A leucine near the start of the target chain is the landmark of this site: the starting nanobody packs against it with CDR2 and hydrogen-bonds to its backbone with CDR3. The target is the CS domain of NudC domain-containing protein 1 from Xenopus laevis.

Target sequence: KREPLYNWQQTGEEVTLTFLLPEGKTKEDLNIKFLPGEIDISIKDQGTFLKGQLYSDVDCESSAWIMKEGRGVEVTLTKREPGCTWAELV

Starting nanobody: QVQLVESGGGVVQPGRSLRLSCAASGFTSSIIEMGWYRQAPGKQRELVASIIIVYGRTNYADSVKGRFTISRDNSKNTMYLQMNSLKPEDTAVYYCATDVRGTGYIGDFDHWGQGTQVTVSS

This is the structural model for those sequences.
Amino acid sequence: KREPLYNWQQTGEEVTLTFLLPEGKTKEDLNIKFLPGEIDISIKDQGTFLKGQLYSDVDCESSAWIMKEGRGVEVTLTKREPGCTWAELV
Amino acid sequence: QVQLVESGGGVVQPGRSLRLSCAASGFTSSIIEMGWYRQAPGKQRELVASIIIVYGRTNYADSVKGRFTISRDNSKNTMYLQMNSLKPEDTAVYYCATDVRGTGYIGDFDHWGQGTQVTVSS
Repeated sequence: KREPLYNWQQTGEEVTLTFLLPEGKTKEDLNIKFLPGEIDISIKDQGTFLKGQLYSDVDCESSAWIMKEGRGVEVTLTKREPGCTWAELV
Repeated sequence: QVQLVESGGGVVQPGRSLRLSCAASGFTSSIIEMGWYRQAPGKQRELVASIIIVYGRTNYADSVKGRFTISRDNSKNTMYLQMNSLKPEDTAVYYCATDVRGTGYIGDFDHWGQGTQVTVSS
């Protein structure tokens, strides 16, 4: 059985990605670039968490991220084409 | 071009140690996970050890746990496998592997080296 590095899910309008910050890191260490066709998440002094081309484009101005309980991070990507079902995140 | 180059293999007696190195170059994306696989004659390739770079989290096959240690240096593009208390059963070609695409699963790799031979024999 394969263990996921991150979890993701989608609605017709949004894609939601969740993961944990490494121990000892805070929101100030998190760098997320919102680009139309790319996800780019890195963590200060630890390197890239996830970088790759997205299944479809997103609206960067409506995309955002928040800290969740503990070390959780939730990234919400707004689909540029709502109703497009993504087969994979990257 | 993306390259993974293994080194440090050789012929050793049972109970001795070897240290394998894997040098990674030419990657345009950061490396998410690195690992070592091995393949013995007539057997399928099997995972030996891996490390998730951003977490520093390691995994080991049961057959090597307590004897082998995966590590990397601060440059983050060189990985090592310290192999202690070697047994004849460890004889195999050892392959370095990386995940740069973000396959989403631990232990899934998208780039492979050419391998280095380790032979444990009296």

All structures and outcomes here are computed, and none has been confirmed by experiment. Numbering runs sequentially along each chain, not by an antibody scheme. Each round mutates the best binder so far, called the reference, and is compared with it.

## Round 1

Q: Binder I32 rests against target L50. If the binder carried I32->P, would binding get stronger?

A: No, it is predicted to weaken. The model cannot place the binder reliably, perhaps because proline, without other changes, disturbs how CDR1 meets the target.

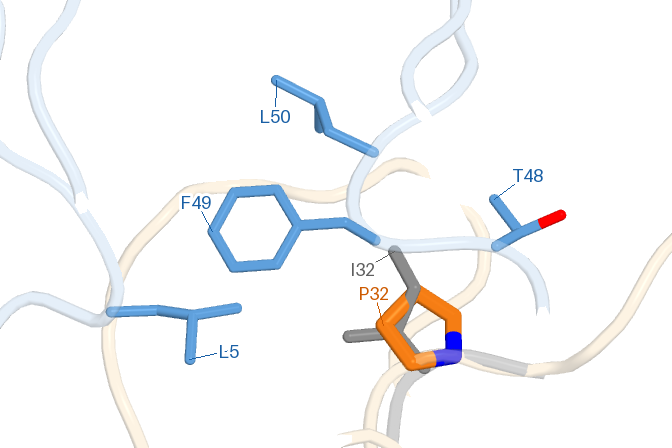
I32->P near target L5 and L50, with the old side chain gray, the new one orange and target residues blue. The close-ups each come from a single predicted structure, whose polar contacts are dashed; some don't hold up in repeat predictions, and the text doesn't count them.

## Round 2

Q: Binder Y105 lies against target R2 and P4. What verdict would you give Y105->Q?

A: Probably unfavourable; predicted binding seems to fall. The pose shifts, and Q105 makes a backbone hydrogen bond to target R2. Glutamine may be a poor substitute for the ring's broad packing surface.

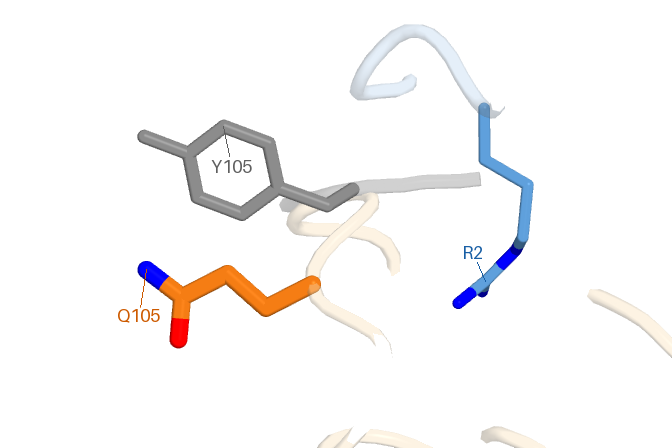
Y105->Q beside target R2, with the old binder laid onto the new pose.

## Round 3

Q: Binder I32 and I52 contact target L50 and L5 respectively, V100 grazes target K51, and T103 has no steady partner. Does I32->L + I52->V + V100->D + T103->S strengthen or weaken the complex?

A: It weakens the modelled complex. No dependable pose emerges, so contacts cannot single out a cause.

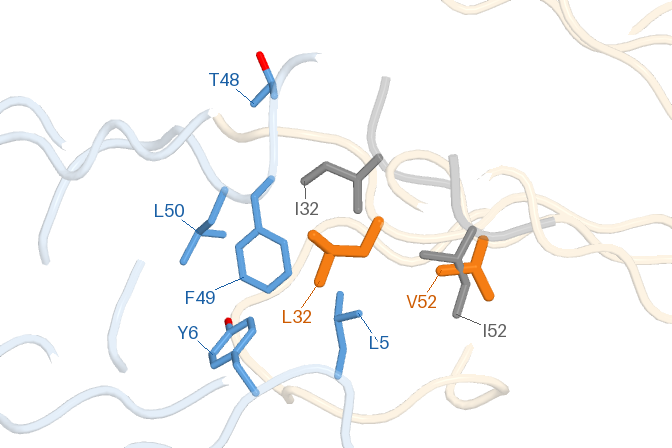
I32->L and I52->V near target L5, F49 and L50.

## Round 4

Q: Binder I32 meets target L50 and V100 brushes target K51, while D99 and T103 lack stable contacts. Is it true that I32->P + D99->N + V100->D + T103->S would leave binding unaffected?

A: Yes, predicted binding is essentially unaffected. P32 settles on target L5 and binder S30 hydrogen-bonds to the backbone of target K51, but packing on target I43 and L20 is lost. These changes may cancel.

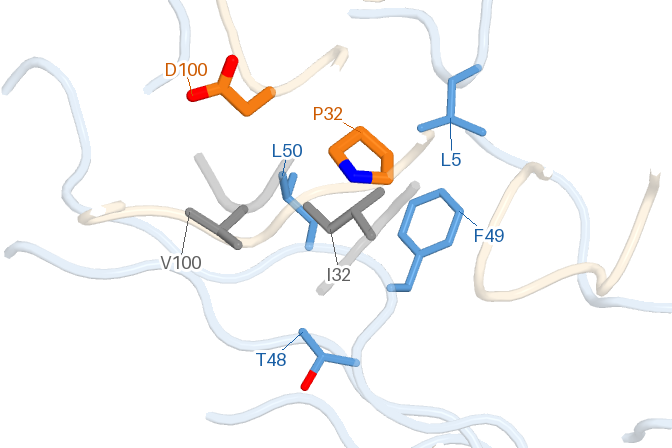
I32->P and V100->D near target L5, T48 and L50.

## Round 5

Q: Binder Y55 contacts target L5, L20, P22 and F49 and hydrogen-bonds to the L20 backbone. Binder I32 touches target L50, V100 skims target K51, and G102 makes a backbone hydrogen bond to target Y6. Should I32->L + Y55->F + V100->D + G102->S be considered a gain-of-binding variant?

A: No, it loses heavily in predicted binding, and its placement is uncertain. Phenylalanine lacks tyrosine's hydrogen-bonding hydroxyl, but any of the mutations could contribute.

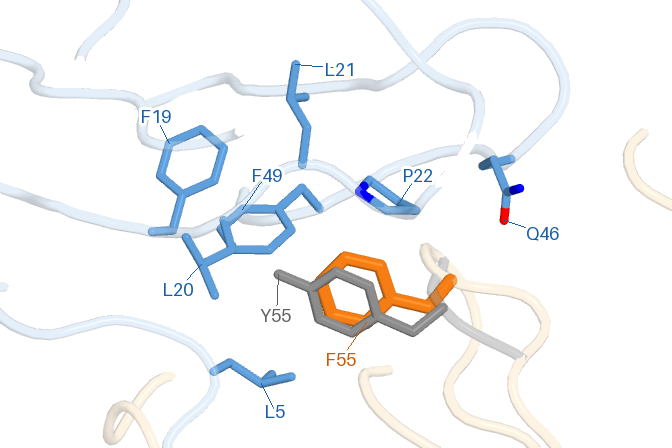
Y55->F among target L5, L20, P22 and F49.

## Round 6

Q: Binder I32 sits on target L50 and G102 bonds to target Y6, while D99 and T103 hold nothing steadily. Would I32->P + D99->N + G102->T + T103->S be a gain or a loss?

A: Neither one, in the prediction, so the starting design remains the reference. P32 meets target L5, S103 hydrogen-bonds to target R2, and binder S30 and R101 engage target K51 and E88. Lost contacts with target Y6 and L20 may offset these additions.

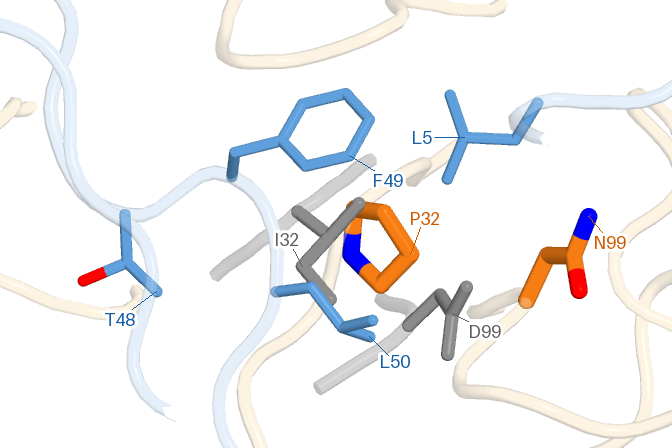
I32->P and D99->N near target L5, F49 and L50.

## Round 7

Q: Binder I32 contacts target L50 and G102 bonds to target Y6. Binder V100 and R101 graze target K51, with R101 also brushing target L50 and V90. If the binder carried I32->P + V100->T + R101->A + G102->T, would binding get stronger?

A: Yes, it is predicted to get stronger, and this becomes the reference. In a shifted pose, P32 lies on target L5, T102 keeps the bond to target Y6, and binder S30 packs and hydrogen-bonds with target K51. T100 and A101 touch little. The loops may fit better together, but no single mutation can take the credit.

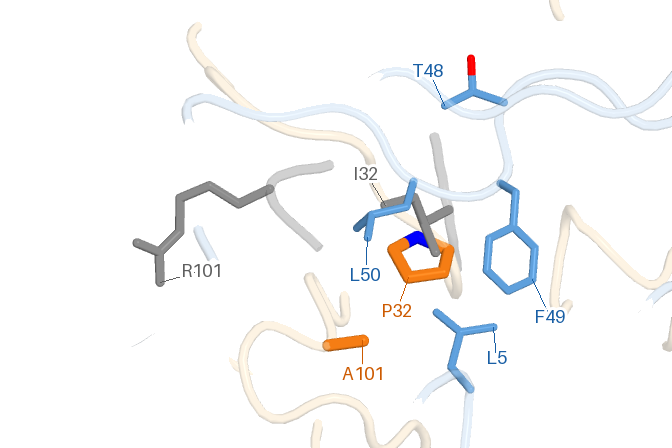
I32->P and R101->A near target L5 and L50.

## Round 8

Q: Binder Y55 now rests on target L5 and P22. What verdict would you give Y55->F?

A: Neutral; predicted binding is flat, and tyrosine stays. F55 touches these residues only lightly. The reference already lacks the hydrogen bond to target L20, which may explain why the hydroxyl is dispensable.

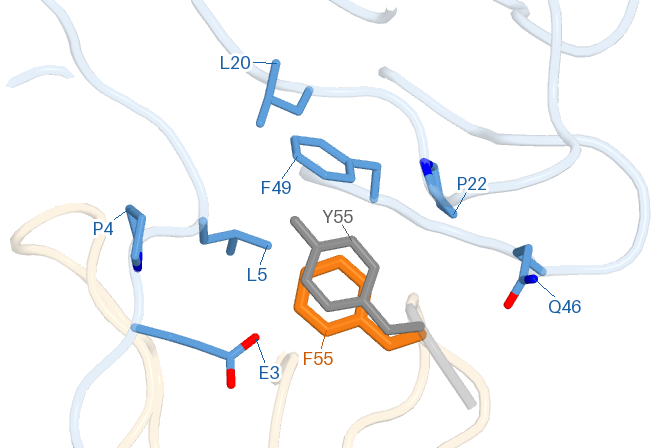
Y55->F among target L5, P22 and Q46.

## Round 9

Q: Binder V54 contacts target F49, and Y105 covers target R2, E3 and P4. Binder G104 pairs backbones with target L5 and Y6, as I106 does with target E3. Does V54->N + G104->L + Y105->T + I106->R strengthen or weaken the complex?

A: It greatly weakens the predicted complex, leaving no trustworthy pose. Rewriting three consecutive CDR3 residues plausibly disrupts the backbone pairing.

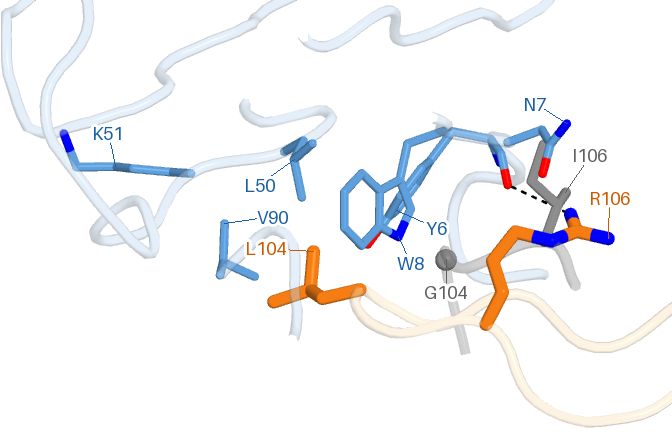
G104->L and I106->R near target Y6, W8 and V90, with the old binder laid onto the new pose.

## Round 10

Q: Binder S29 only just reaches target K51 and G52. Is it true that S29->L would leave binding unaffected?

A: No, predicted binding rises, and L29 joins the reference. It packs against target G52 and V90, while binder S30 gains contact with target L50. The larger nonpolar side chain may cover this patch better.

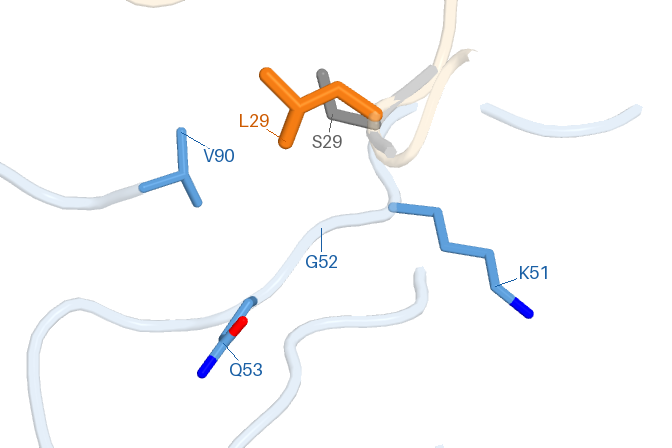
S29->L beside target K51, G52 and V90.

## Round 11

Q: Binder T28 skims target K51 and G52, and R57 forms a salt bridge with target E3. Binder T102 and G104 make backbone bonds to target Y6, G104 also to target L5. Should T28->I + R57->L + T102->G + G104->R be considered a gain-of-binding variant?

A: No, computed binding drops sharply, with no convincing arrangement of the chains. Removing the salt bridge and crowding the glycine position are both plausible causes.

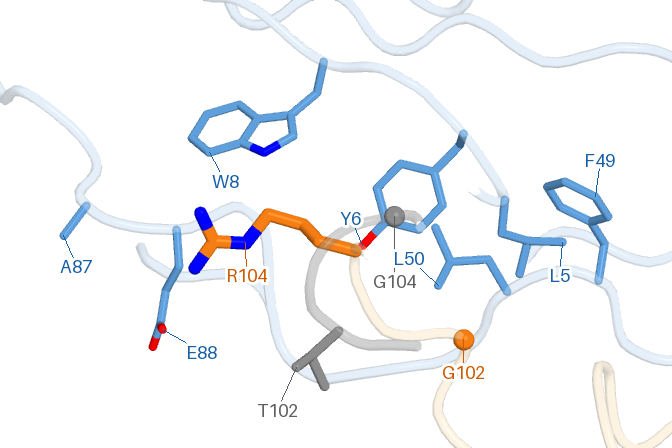
G104->R and T102->G near target L5, Y6 and W8.

## Round 12

Q: Binder T28 grazes target K51 and G52, and binder I52 grazes target E3. Binder T102 bonds to target Y6, while I106 holds target E3 and L5. Would T28->S + I52->N + T102->W + I106->Y be a gain or a loss?

A: A large predicted loss. The binder docks differently: W102 lies against target L21, P22 and F49, N52 hydrogen-bonds to target E3, and Y106 meets target K1 and R2. These contacts apparently cannot replace the original CDR3 pairing.

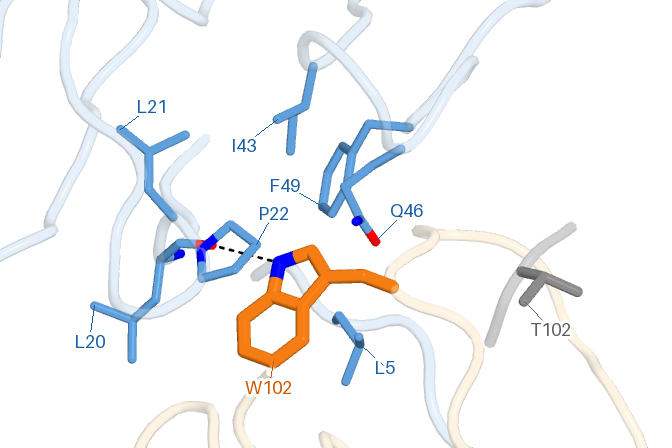
T102->W near target L20, P22 and F49, with the old binder laid onto the new pose.

## Round 13

Q: Binder V54 touches target F49, Y105 and I106 line target R2 through L5, and D108 forms a salt bridge with target R2. If the binder carried V54->H + Y105->K + I106->N + D108->W, would binding get stronger?

A: No, it is expected to weaken severely, and the pose is unresolved. Losing an acid and adding a lysine near positively charged target R2 may contribute, as may lost nonpolar packing.

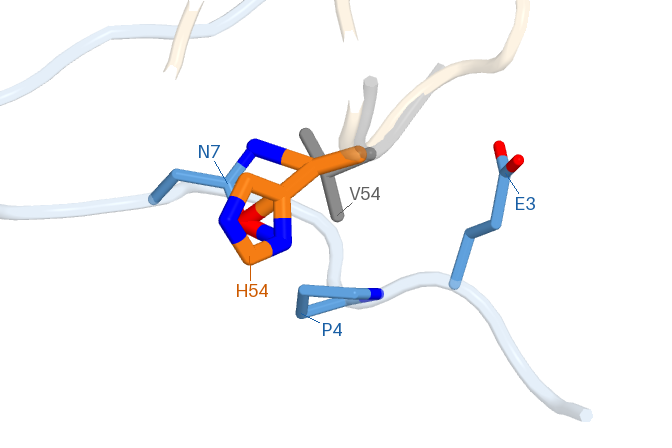
V54->H near target E3, P4 and N7, with the old binder laid onto the new pose.

## Round 14

Q: Binder T103 makes glancing contact with target R2. What verdict would you give T103->S?

A: Mildly favourable; predicted binding goes up slightly, and S103 enters the reference. It has no steady target partner, so contacts do not explain the gain.

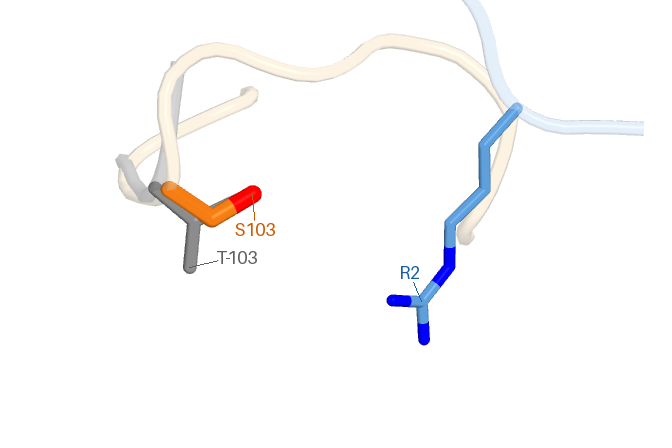
T103->S beside target R2.

## Round 15

Q: Binder L29 leans on target G52 and V90. Does L29->S strengthen or weaken the complex?

A: It does neither in the model, and leucine stays. Serine only brushes the patch, while binder V54 gains contacts with target L5 and Q46. Such adjustments may compensate, suggesting that leucine's advantage in round 10 depends on context.

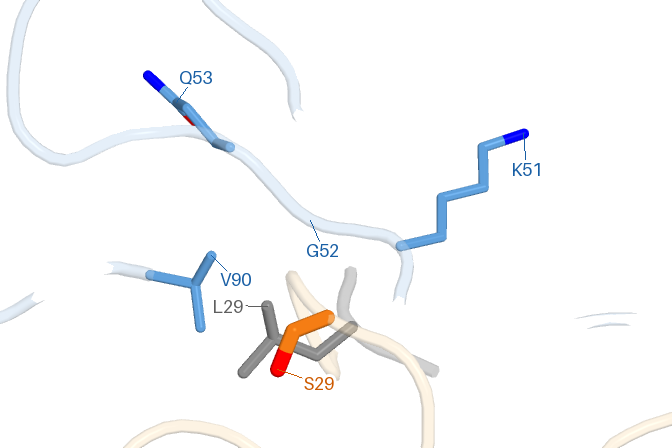
L29->S beside target K51, G52 and V90.

## Round 16

Q: Binder G104 pairs its backbone with target L5 and Y6. Is it true that G104->V would leave binding unaffected?

A: No, predicted binding drops steeply. V104 keeps the bond to target L5 and presses on target Y6, but both it and binder T102 lose their backbone bonds to Y6. Glycine, having no side chain, probably lets the backbones approach closely.

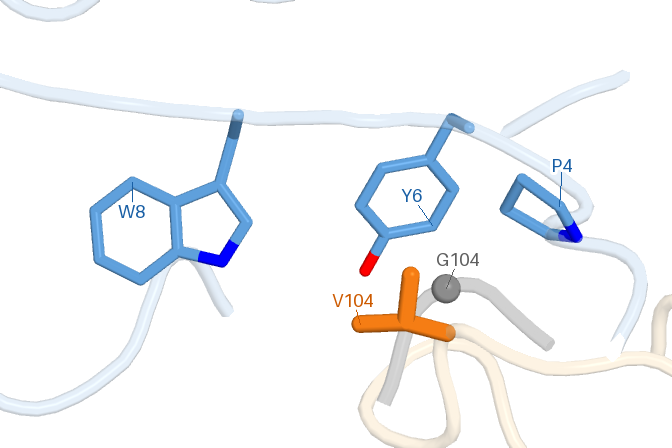
G104->V among target P4, Y6 and W8.

## Round 17

Q: Binder P32 sits against target L5. Should P32->K be considered a gain-of-binding variant?

A: No, it loses a great deal of predicted binding, and no reliable pose remains. A long, charged lysine likely suits this nonpolar surface poorly.

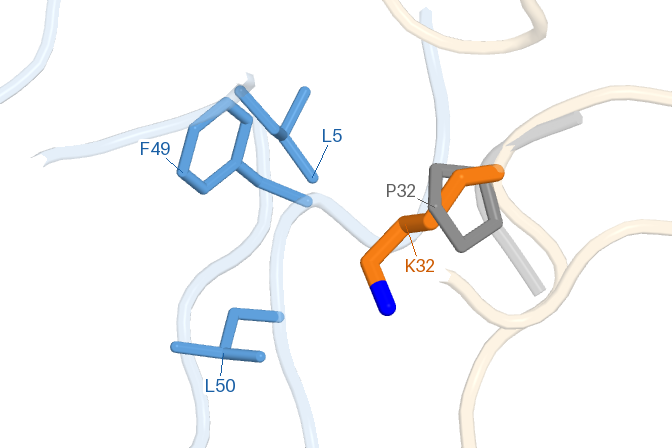
P32->K near target L5, F49 and L50.

## What this target wants

The best design is the round 14 reference, carrying S29->L + I32->P + V100->T + R101->A + G102->T + T103->S. Its predicted binding is far better than that of the start, with moderate confidence in the interface.

Final nanobody: QVQLVESGGGVVQPGRSLRLSCAASGFTLSIPEMGWYRQAPGKQRELVASIIIVYGRTNYADSVKGRFTISRDNSKNTMYLQMNSLKPEDTAVYYCATDTATSGYIGDFDHWGQGTQVTVSS

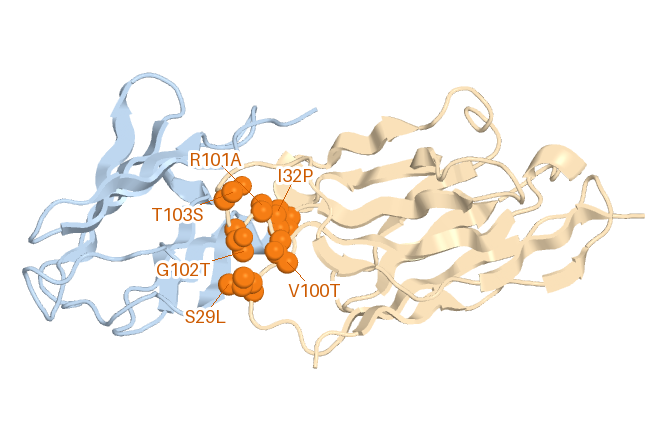
The final complex, with the target pale blue, the binder pale orange and side chains that differ from the start as orange spheres.

The predictions favour a CDR3 that runs along target E3 through Y6, held by backbone hydrogen bonds from binder A101, T102, G104 and I106. Glycine at 104 is the clearest preference, and tyrosine at 105 probably helps. Binder R57 and D108 supply opposite charges to target E3 and R2, although neither is tested alone.

They also favour nonpolar packing: binder P32 on target L5, V54 on target F49, and an aromatic ring at 55 by target P22. Proline at 32 is favoured only alongside the CDR3 mutations. Binder S30 hydrogen-bonds to the backbone of target K51, while position 29 accepts leucine or serine.

The predictions argue against bulk at binder 104, lysine at 32, and wholesale replacement of the CDR3 stretch that pairs with the target's backbone.